The target is PH0763, a putative transcriptional regulatory protein from the archaeal class Thermococci. The site is a largely hydrophobic helical surface bordered by charged and polar residues, and the binder is a helical miniprotein of 73 residues.

Target sequence: MKTFLTEQQIKVLVLRAKGLKQSEIAKILKTTRANVSILEKRALEKIEKAKNTLLLWEQINSKVNVNVKAGEDIFSVPEKLFKKADEAGVKVPYSTAEIIAFLVEHAPIENRLAKRDFVIFLDSKNRLRISDCLINLDEIEKK

Starting binder sequence: DIARIIRILLEFIEDFAERIRNNPNVSEEDRRELERLREAFRRLVRRGGRPGDGEEADEIVDRLRRLMERILQ

Structure prediction before any mutation:
Amino acid sequence: MKTFLTEQQIKVLVLRAKGLKQSEIAKILKTTRANVSILEKRALEKIEKAKNTLLLWEQINSKVNVNVKAGEDIFSVPEKLFKKADEAGVKVPYSTAEIIAFLVEHAPIENRLAKRDFVIFLDSKNRLRISDCLINLDEIEKK
Amino acid sequence: DIARIIRILLEFIEDFAERIRNNPNVSEEDRRELERLREAFRRLVRRGGRPGDGEEADEIVDRLRRLMERILQ
Repeated sequence: MKTFLTEQQIKVLVLRAKGLKQSEIAKILKTTRANVSILEKRALEKIEKAKNTLLLWEQINSKVNVNVKAGEDIFSVPEKLFKKADEAGVKVPYSTAEIIAFLVEHAPIENRLAKRDFVIFLDSKNRLRISDCLINLDEIEKK
Repeated sequence: DIARIIRILLEFIEDFAERIRNNPNVSEEDRRELERLREAFRRLVRRGGRPGDGEEADEIVDRLRRLMERILQ
């Protein structure tokens, strides 16, 4: 199976998952603890980039998404989400309270207001997701 | 699930209440409404996610939204 992780990065991650300390992994791989630390850091960075890539793909294919601007009141978001879902013929499987709780827990907010621009959307399994990538099809299509 | 959501919302309202505790622009009437909403969420947390808690949470969220609009105008 092809992956962005190198063989050494995979070995480090497997041993960390088994509970080994970096010093113990260094002994097994016949290297330094400092090198294990670098391998682990770079492996986790690749994993995070892969997660972001998959999230962006879900966002691109989402039928229900709402752009939220910095300073916008997050309590206005559920109505916008329901409106987008109605237009797309999609049922939102969350109450207003559930959507607000999700925003409070996961979105960049301060005092009920968005701290910066973000997108809230329903993924392919109708789960709520947050992305900081603002996709604007009109900008892409302009020459 | 619903019980977790209610606890998240309670933490949010408690944080809001602390931030406006000394705000001179908040009327006494609005402070009483905020206290009523805080107590309503505390009751929901104690009940542990019974049937109907989702609808009650939605009603309390709507009241909180309107209160925050008045305070943050």

On the target, F75, A97, I100, A101 and V104 form the nonpolar patch. Around it lie E98, E105 and the loop residues S95, N111 and R112. The binder meets this surface with helices 1 and 3.

Everything said here about structures and binding outcomes comes from computational prediction, not measurement. Each variant carries mutations in the binder and is compared with the parent sequence, meaning the best design up to that point.

## Variant 1

With I5K and I8W in helix 1 and L64Q in helix 3, the modelled interface deteriorates sharply. In the parent sequence, I5 and I8 cover target A101 and its neighbours, while L64 grazes target F75. The variant cannot be placed reliably. Added charge, bulk or polarity could each be responsible.

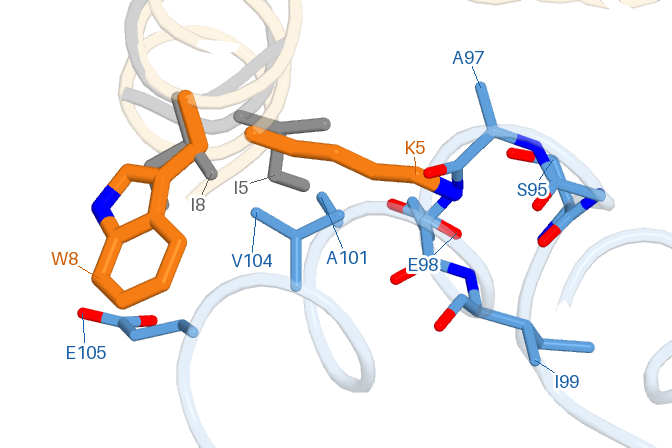
I8W and I5K laid onto the parent pose near target E98, A101, V104 and E105, with old side chains gray, new ones orange and target residues blue. These views use one predicted model apiece and draw its polar contacts as dashes; only those that persist from model to model count as bonds in the text.

## Variant 2

R65M in helix 3 makes the modelled interface deteriorate. The arginine lies against target F75, and its backbone hydrogen-bonds to target R112. Methionine could in principle do both, but the prediction settles on no dependable arrangement, so the cause stays open.

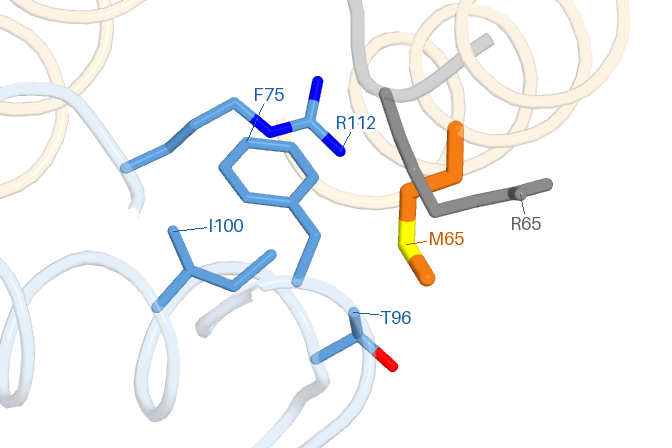
R65M beside target F75, T96, I100 and R112.

## Variant 3

The mutation is L9M in helix 1, and the modelled interface deteriorates. Leucine nestles among target A97, I100 and A101, whereas the methionine variant has no well-defined placement. Both residues are hydrophobic, which suggests that leucine's branched shape matters here.

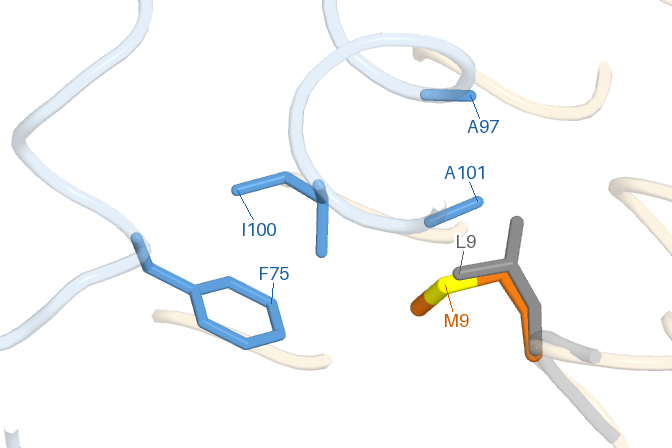
L9M with target F75, A97, I100 and A101.

## Variant 4

Combining I8G and L9V in helix 1 with V61T in helix 3 causes the modelled interface to deteriorate greatly. The original residues span the nonpolar patch, with V61 against target F75 and A97, and no reliable binding mode survives their replacement. Lost hydrophobic surface is a plausible reason, and glycine may also loosen the helix.

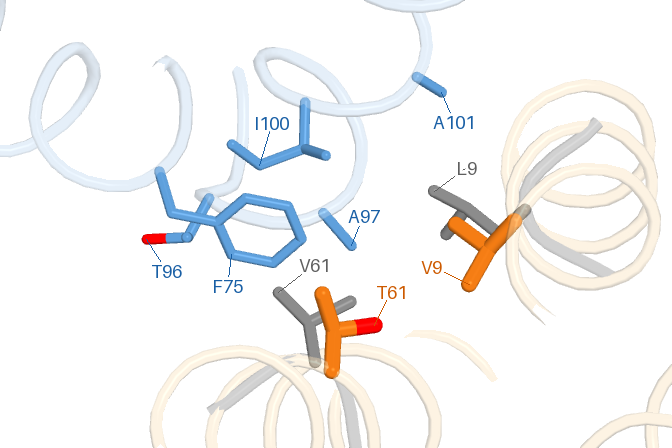
V61T and L9V laid onto the parent pose near target F75, A97, I100 and A101.

## Variant 5

With I5T, I8V and F12Y, all in helix 1, the modelled interface improves greatly. T5 keeps the contacts with target E98 and A101 and adds A97, while V8 still meets target A101, V104 and E105. Y12 stays against target F75 and V104, but trades contact with R112 for N111, hydrogen-bonding to its backbone.

Tyrosine's ability to cover a nonpolar surface while bonding to a loop is an attractive explanation, although the three mutations are not tested separately. This variant becomes the parent sequence.

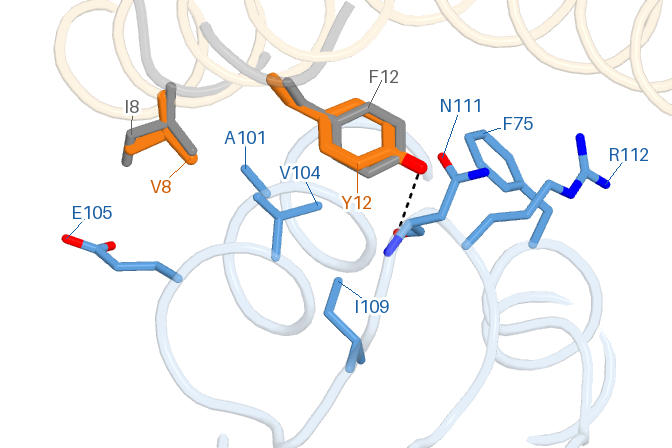
F12Y and I8V with target F75, A101, V104, E105 and N111.

## Variant 6

When L9R in helix 1 joins L64K and E69D in helix 3, the modelled interface deteriorates severely. In the parent sequence, L9 occupies the nonpolar patch, L64 skims target F75, and E69 forms a salt bridge with target R112. The new contacts are uncertain. Burying arginine near target I100 would probably be costly, but its effect is not isolated.

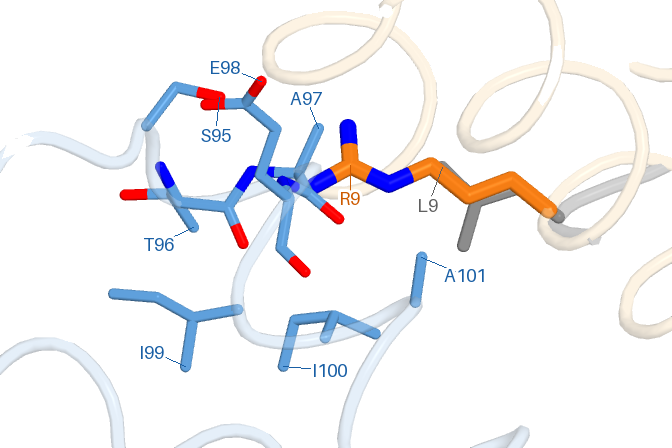
L9R laid onto the parent pose near target A97, I100 and A101.

## Variant 7

After V8M in helix 1, the modelled interface deteriorates markedly. Valine contacts target A101, V104 and E105, but the binder now sits differently, with methionine against target F75, V104, N111 and R112. The longer side chain may not fit the original arrangement.

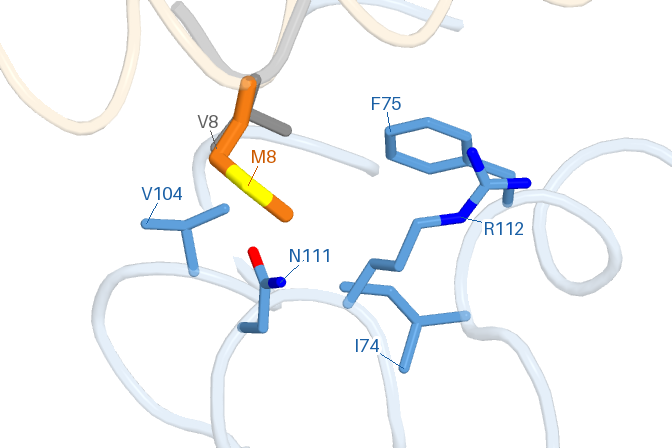
V8M near target F75, V104, N111 and R112, with the old binder laid onto the new pose.

## Variant 8

M68I in helix 3 makes the modelled interface deteriorate sharply. Methionine reaches both F75 and R112 of the target, while isoleucine keeps only R112. A new contact between binder D58 and target T96 does not compensate. The shorter, branched side chain appears unable to reach the aromatic ring.

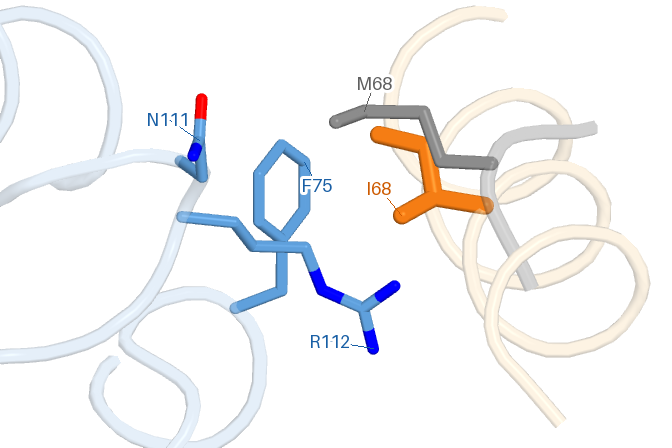
M68I beside target F75, N111 and R112.

## Variant 9

Here R4K in helix 1 accompanies A57P and R65L in helix 3, and the modelled interface deteriorates greatly. In the parent sequence, R4 forms a salt bridge with target E105, A57 lies at the edge of target A97, and R65 meets target F75 and R112. No trustworthy complex emerges. Proline may disrupt helix 3, and losing either arginine could also contribute.

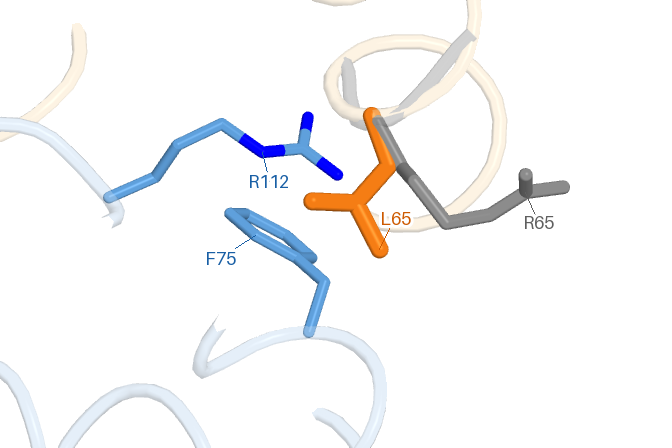
R65L laid onto the parent pose near target F75 and R112.

## Variant 10

With A57V in helix 3, the modelled interface deteriorates. Valine turns a marginal contact with target A97 into a full one, but binder V61 loses its contact with target F75. The added bulk may prop the helix away from a more valuable interaction.

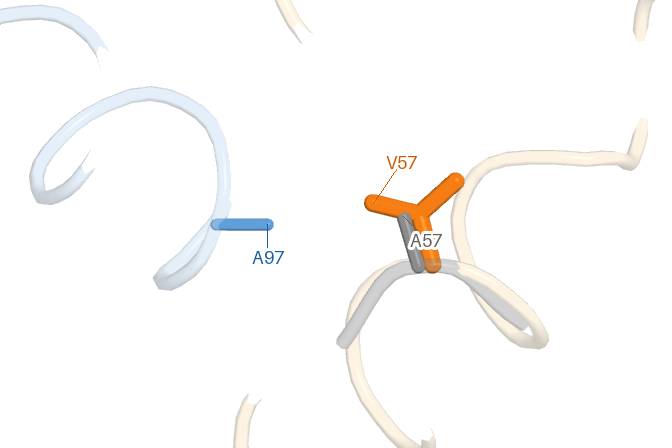
A57V next to target A97.

## Variant 11

L9M in helix 1 is combined with V61M and E69I in helix 3, and the modelled interface deteriorates severely. L9 and V61 originally flank target A97, and E69 pairs with target R112. The variant's placement is unresolved. Longer side chains may crowd the patch, and isoleucine cannot form a salt bridge.

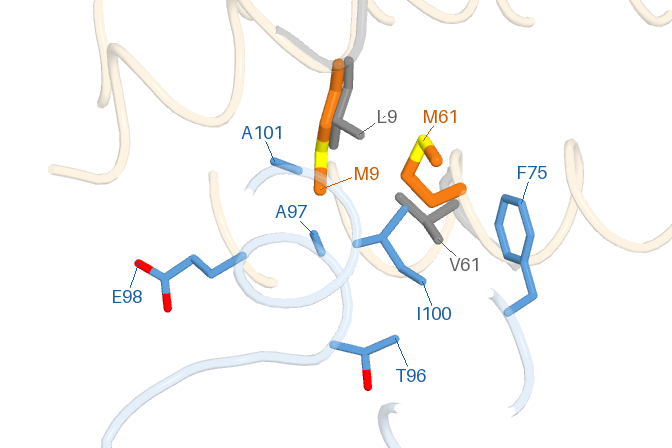
L9M and V61M laid onto the parent pose near target F75, A97, I100 and A101.

## Variant 12

Introducing M68Q in helix 3 causes the modelled interface to deteriorate. Glutamine retains the contact with target R112 but loses F75, as isoleucine does. Since glutamine is about as long as methionine, this position seems to need nonpolar character as well as reach.

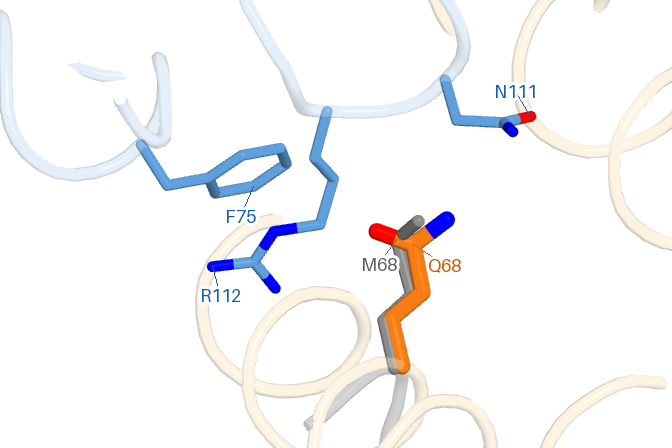
M68Q beside target F75, N111 and R112.

## Variant 13

Under Y12L in helix 1, the modelled interface deteriorates sharply. The mutation removes the ring that lies against target F75 and V104, along with the hydroxyl suited to bonding with the backbone of target N111. The binder no longer finds a clear placement, suggesting that hydrophobicity alone is insufficient here.

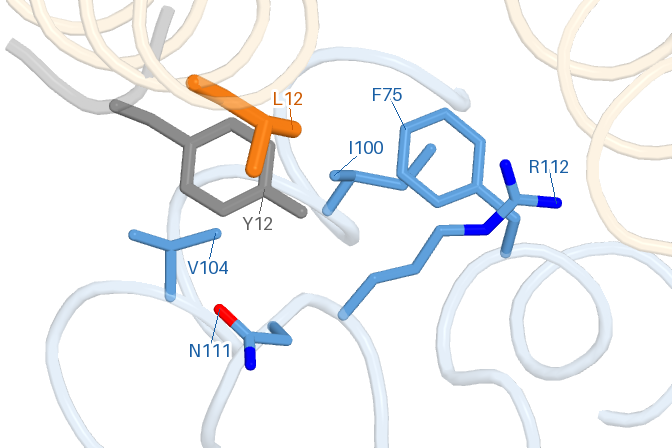
Y12L with target F75, V104, N111 and R112.

## Variant 14

With D58S, M68E and L72H, all in helix 3, the modelled interface deteriorates greatly. In the parent sequence, D58 hydrogen-bonds to target S95 and the backbone of A97, M68 spans target F75 and R112, and L72 brushes R112.

The binder now shifts: S58 and H72 make no consistent contact, and E68 only grazes target T96. Losing a polar anchor and a hydrophobic one together probably explains the move.

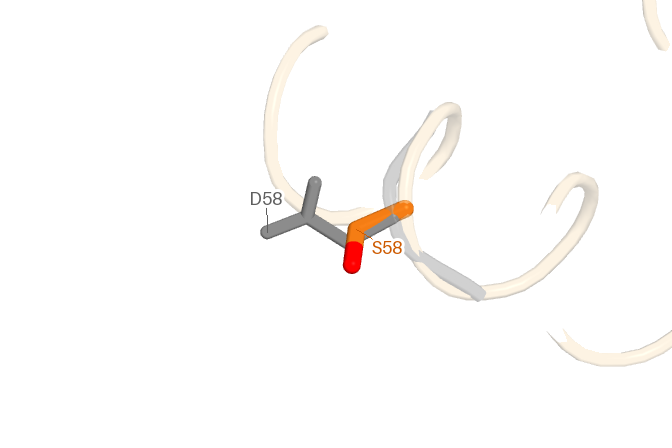
D58S with the old binder laid onto the new pose and no target residue near enough to draw.

## Variant 15

R19E in helix 1, together with L64I and M68T in helix 3, makes the modelled interface deteriorate markedly. E19 loses the arginine's hydrogen bond to target N111. I64 gains fuller contact with target F75, while T68 gives up that ring and hydrogen-bonds to target R112.

Elsewhere, binder V8 loses target V104, and binder E69 loses its salt bridge. The local gains apparently cannot offset these scattered losses.

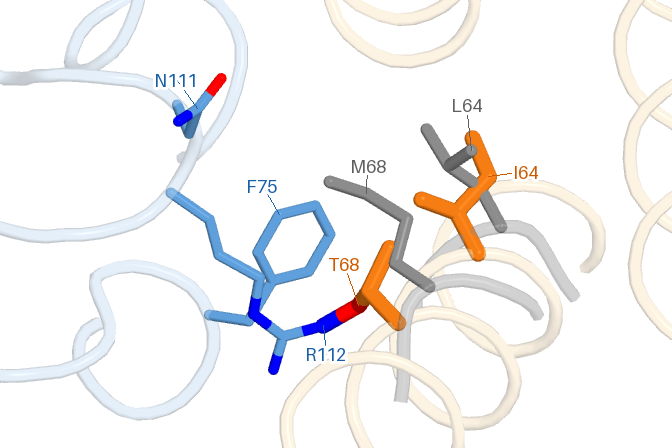
M68T and L64I with target F75, N111 and R112.

## Variant 16

R65M in helix 3 is now tried in the parent sequence carrying T5, V8 and Y12, and the modelled interface deteriorates. Methionine preserves both the contact with target F75 and the backbone hydrogen bond to target R112, so the contacts do not explain the result.

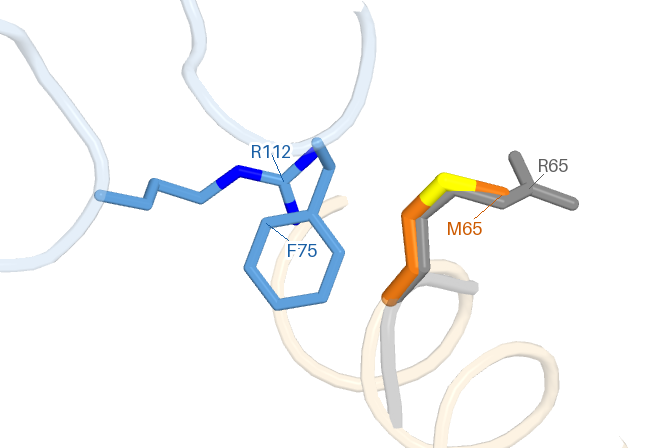
R65M beside target F75 and R112.

## Variant 17

With E69D alone in helix 3, the modelled interface improves. Glutamate pairs with target R112 but also sits near the negatively charged target D73. The shorter aspartate keeps the salt bridge without that close approach, which probably relieves repulsion. The gain comes even though binder R65 loses its backbone hydrogen bond to target R112.

E69D is carried forward. Its earlier appearance in variant 6 shows how companion mutations can hide a useful change.

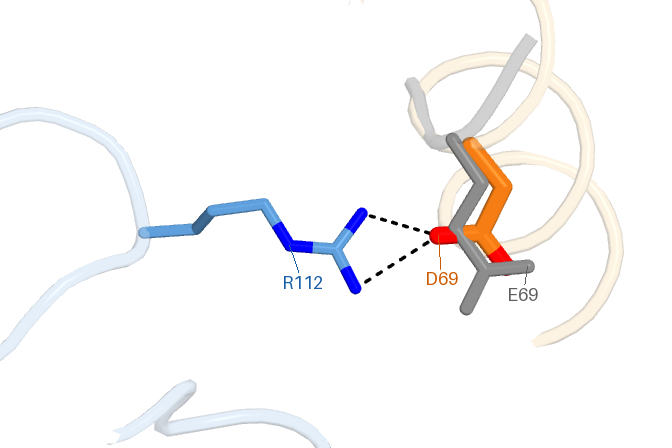
E69D next to target R112.

## What the predictions favor

The best design carries I5T, I8V, F12Y and E69D. Its interface is confidently predicted and much improved over that of the starting binder.

Final binder sequence: DIARTIRVLLEYIEDFAERIRNNPNVSEEDRRELERLREAFRRLVRRGGRPGDGEEADEIVDRLRRLMDRILQ

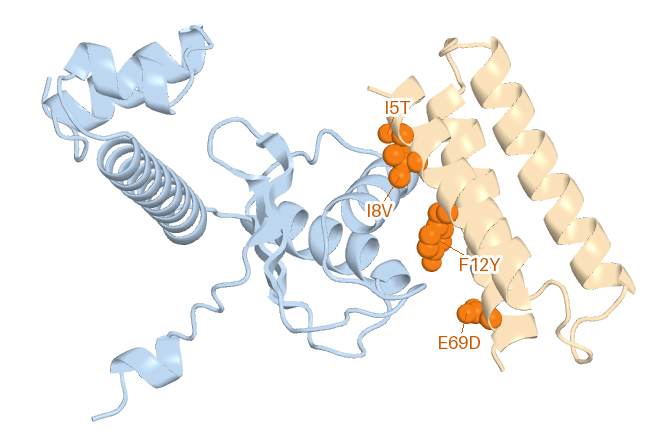
The final complex, with the target pale blue, the binder pale orange and side chains that differ from the start as orange spheres.

On binder helix 1, the predictions favor compact residues at positions 5 and 8 over target A101, and leucine at 9 against target A97 and I100. They favor an aromatic ring at 12, where tyrosine covers target F75 and V104 and bonds to the backbone of N111. Binder R4 and R19 supply polar contacts to target E105 and N111, though neither is tested alone.

On helix 3, the favored pattern is a small alanine at 57, valine at 61, arginine at 65 and a long, nonpolar methionine at 68, with the last three gathered around target F75. Aspartate at 58 hydrogen-bonds to the target segment from S95 to A97, and aspartate at 69 pairs with target R112 while staying clear of D73.

The predictions disfavor methionine at binder positions 8, 9 and 65, extra bulk at 57, loss of the ring at 12, and replacements at 68 that abandon target F75. With less certainty, since these changes occur only in combinations, they also argue against charges on the nonpolar patch and against glycine or proline within the binding helices.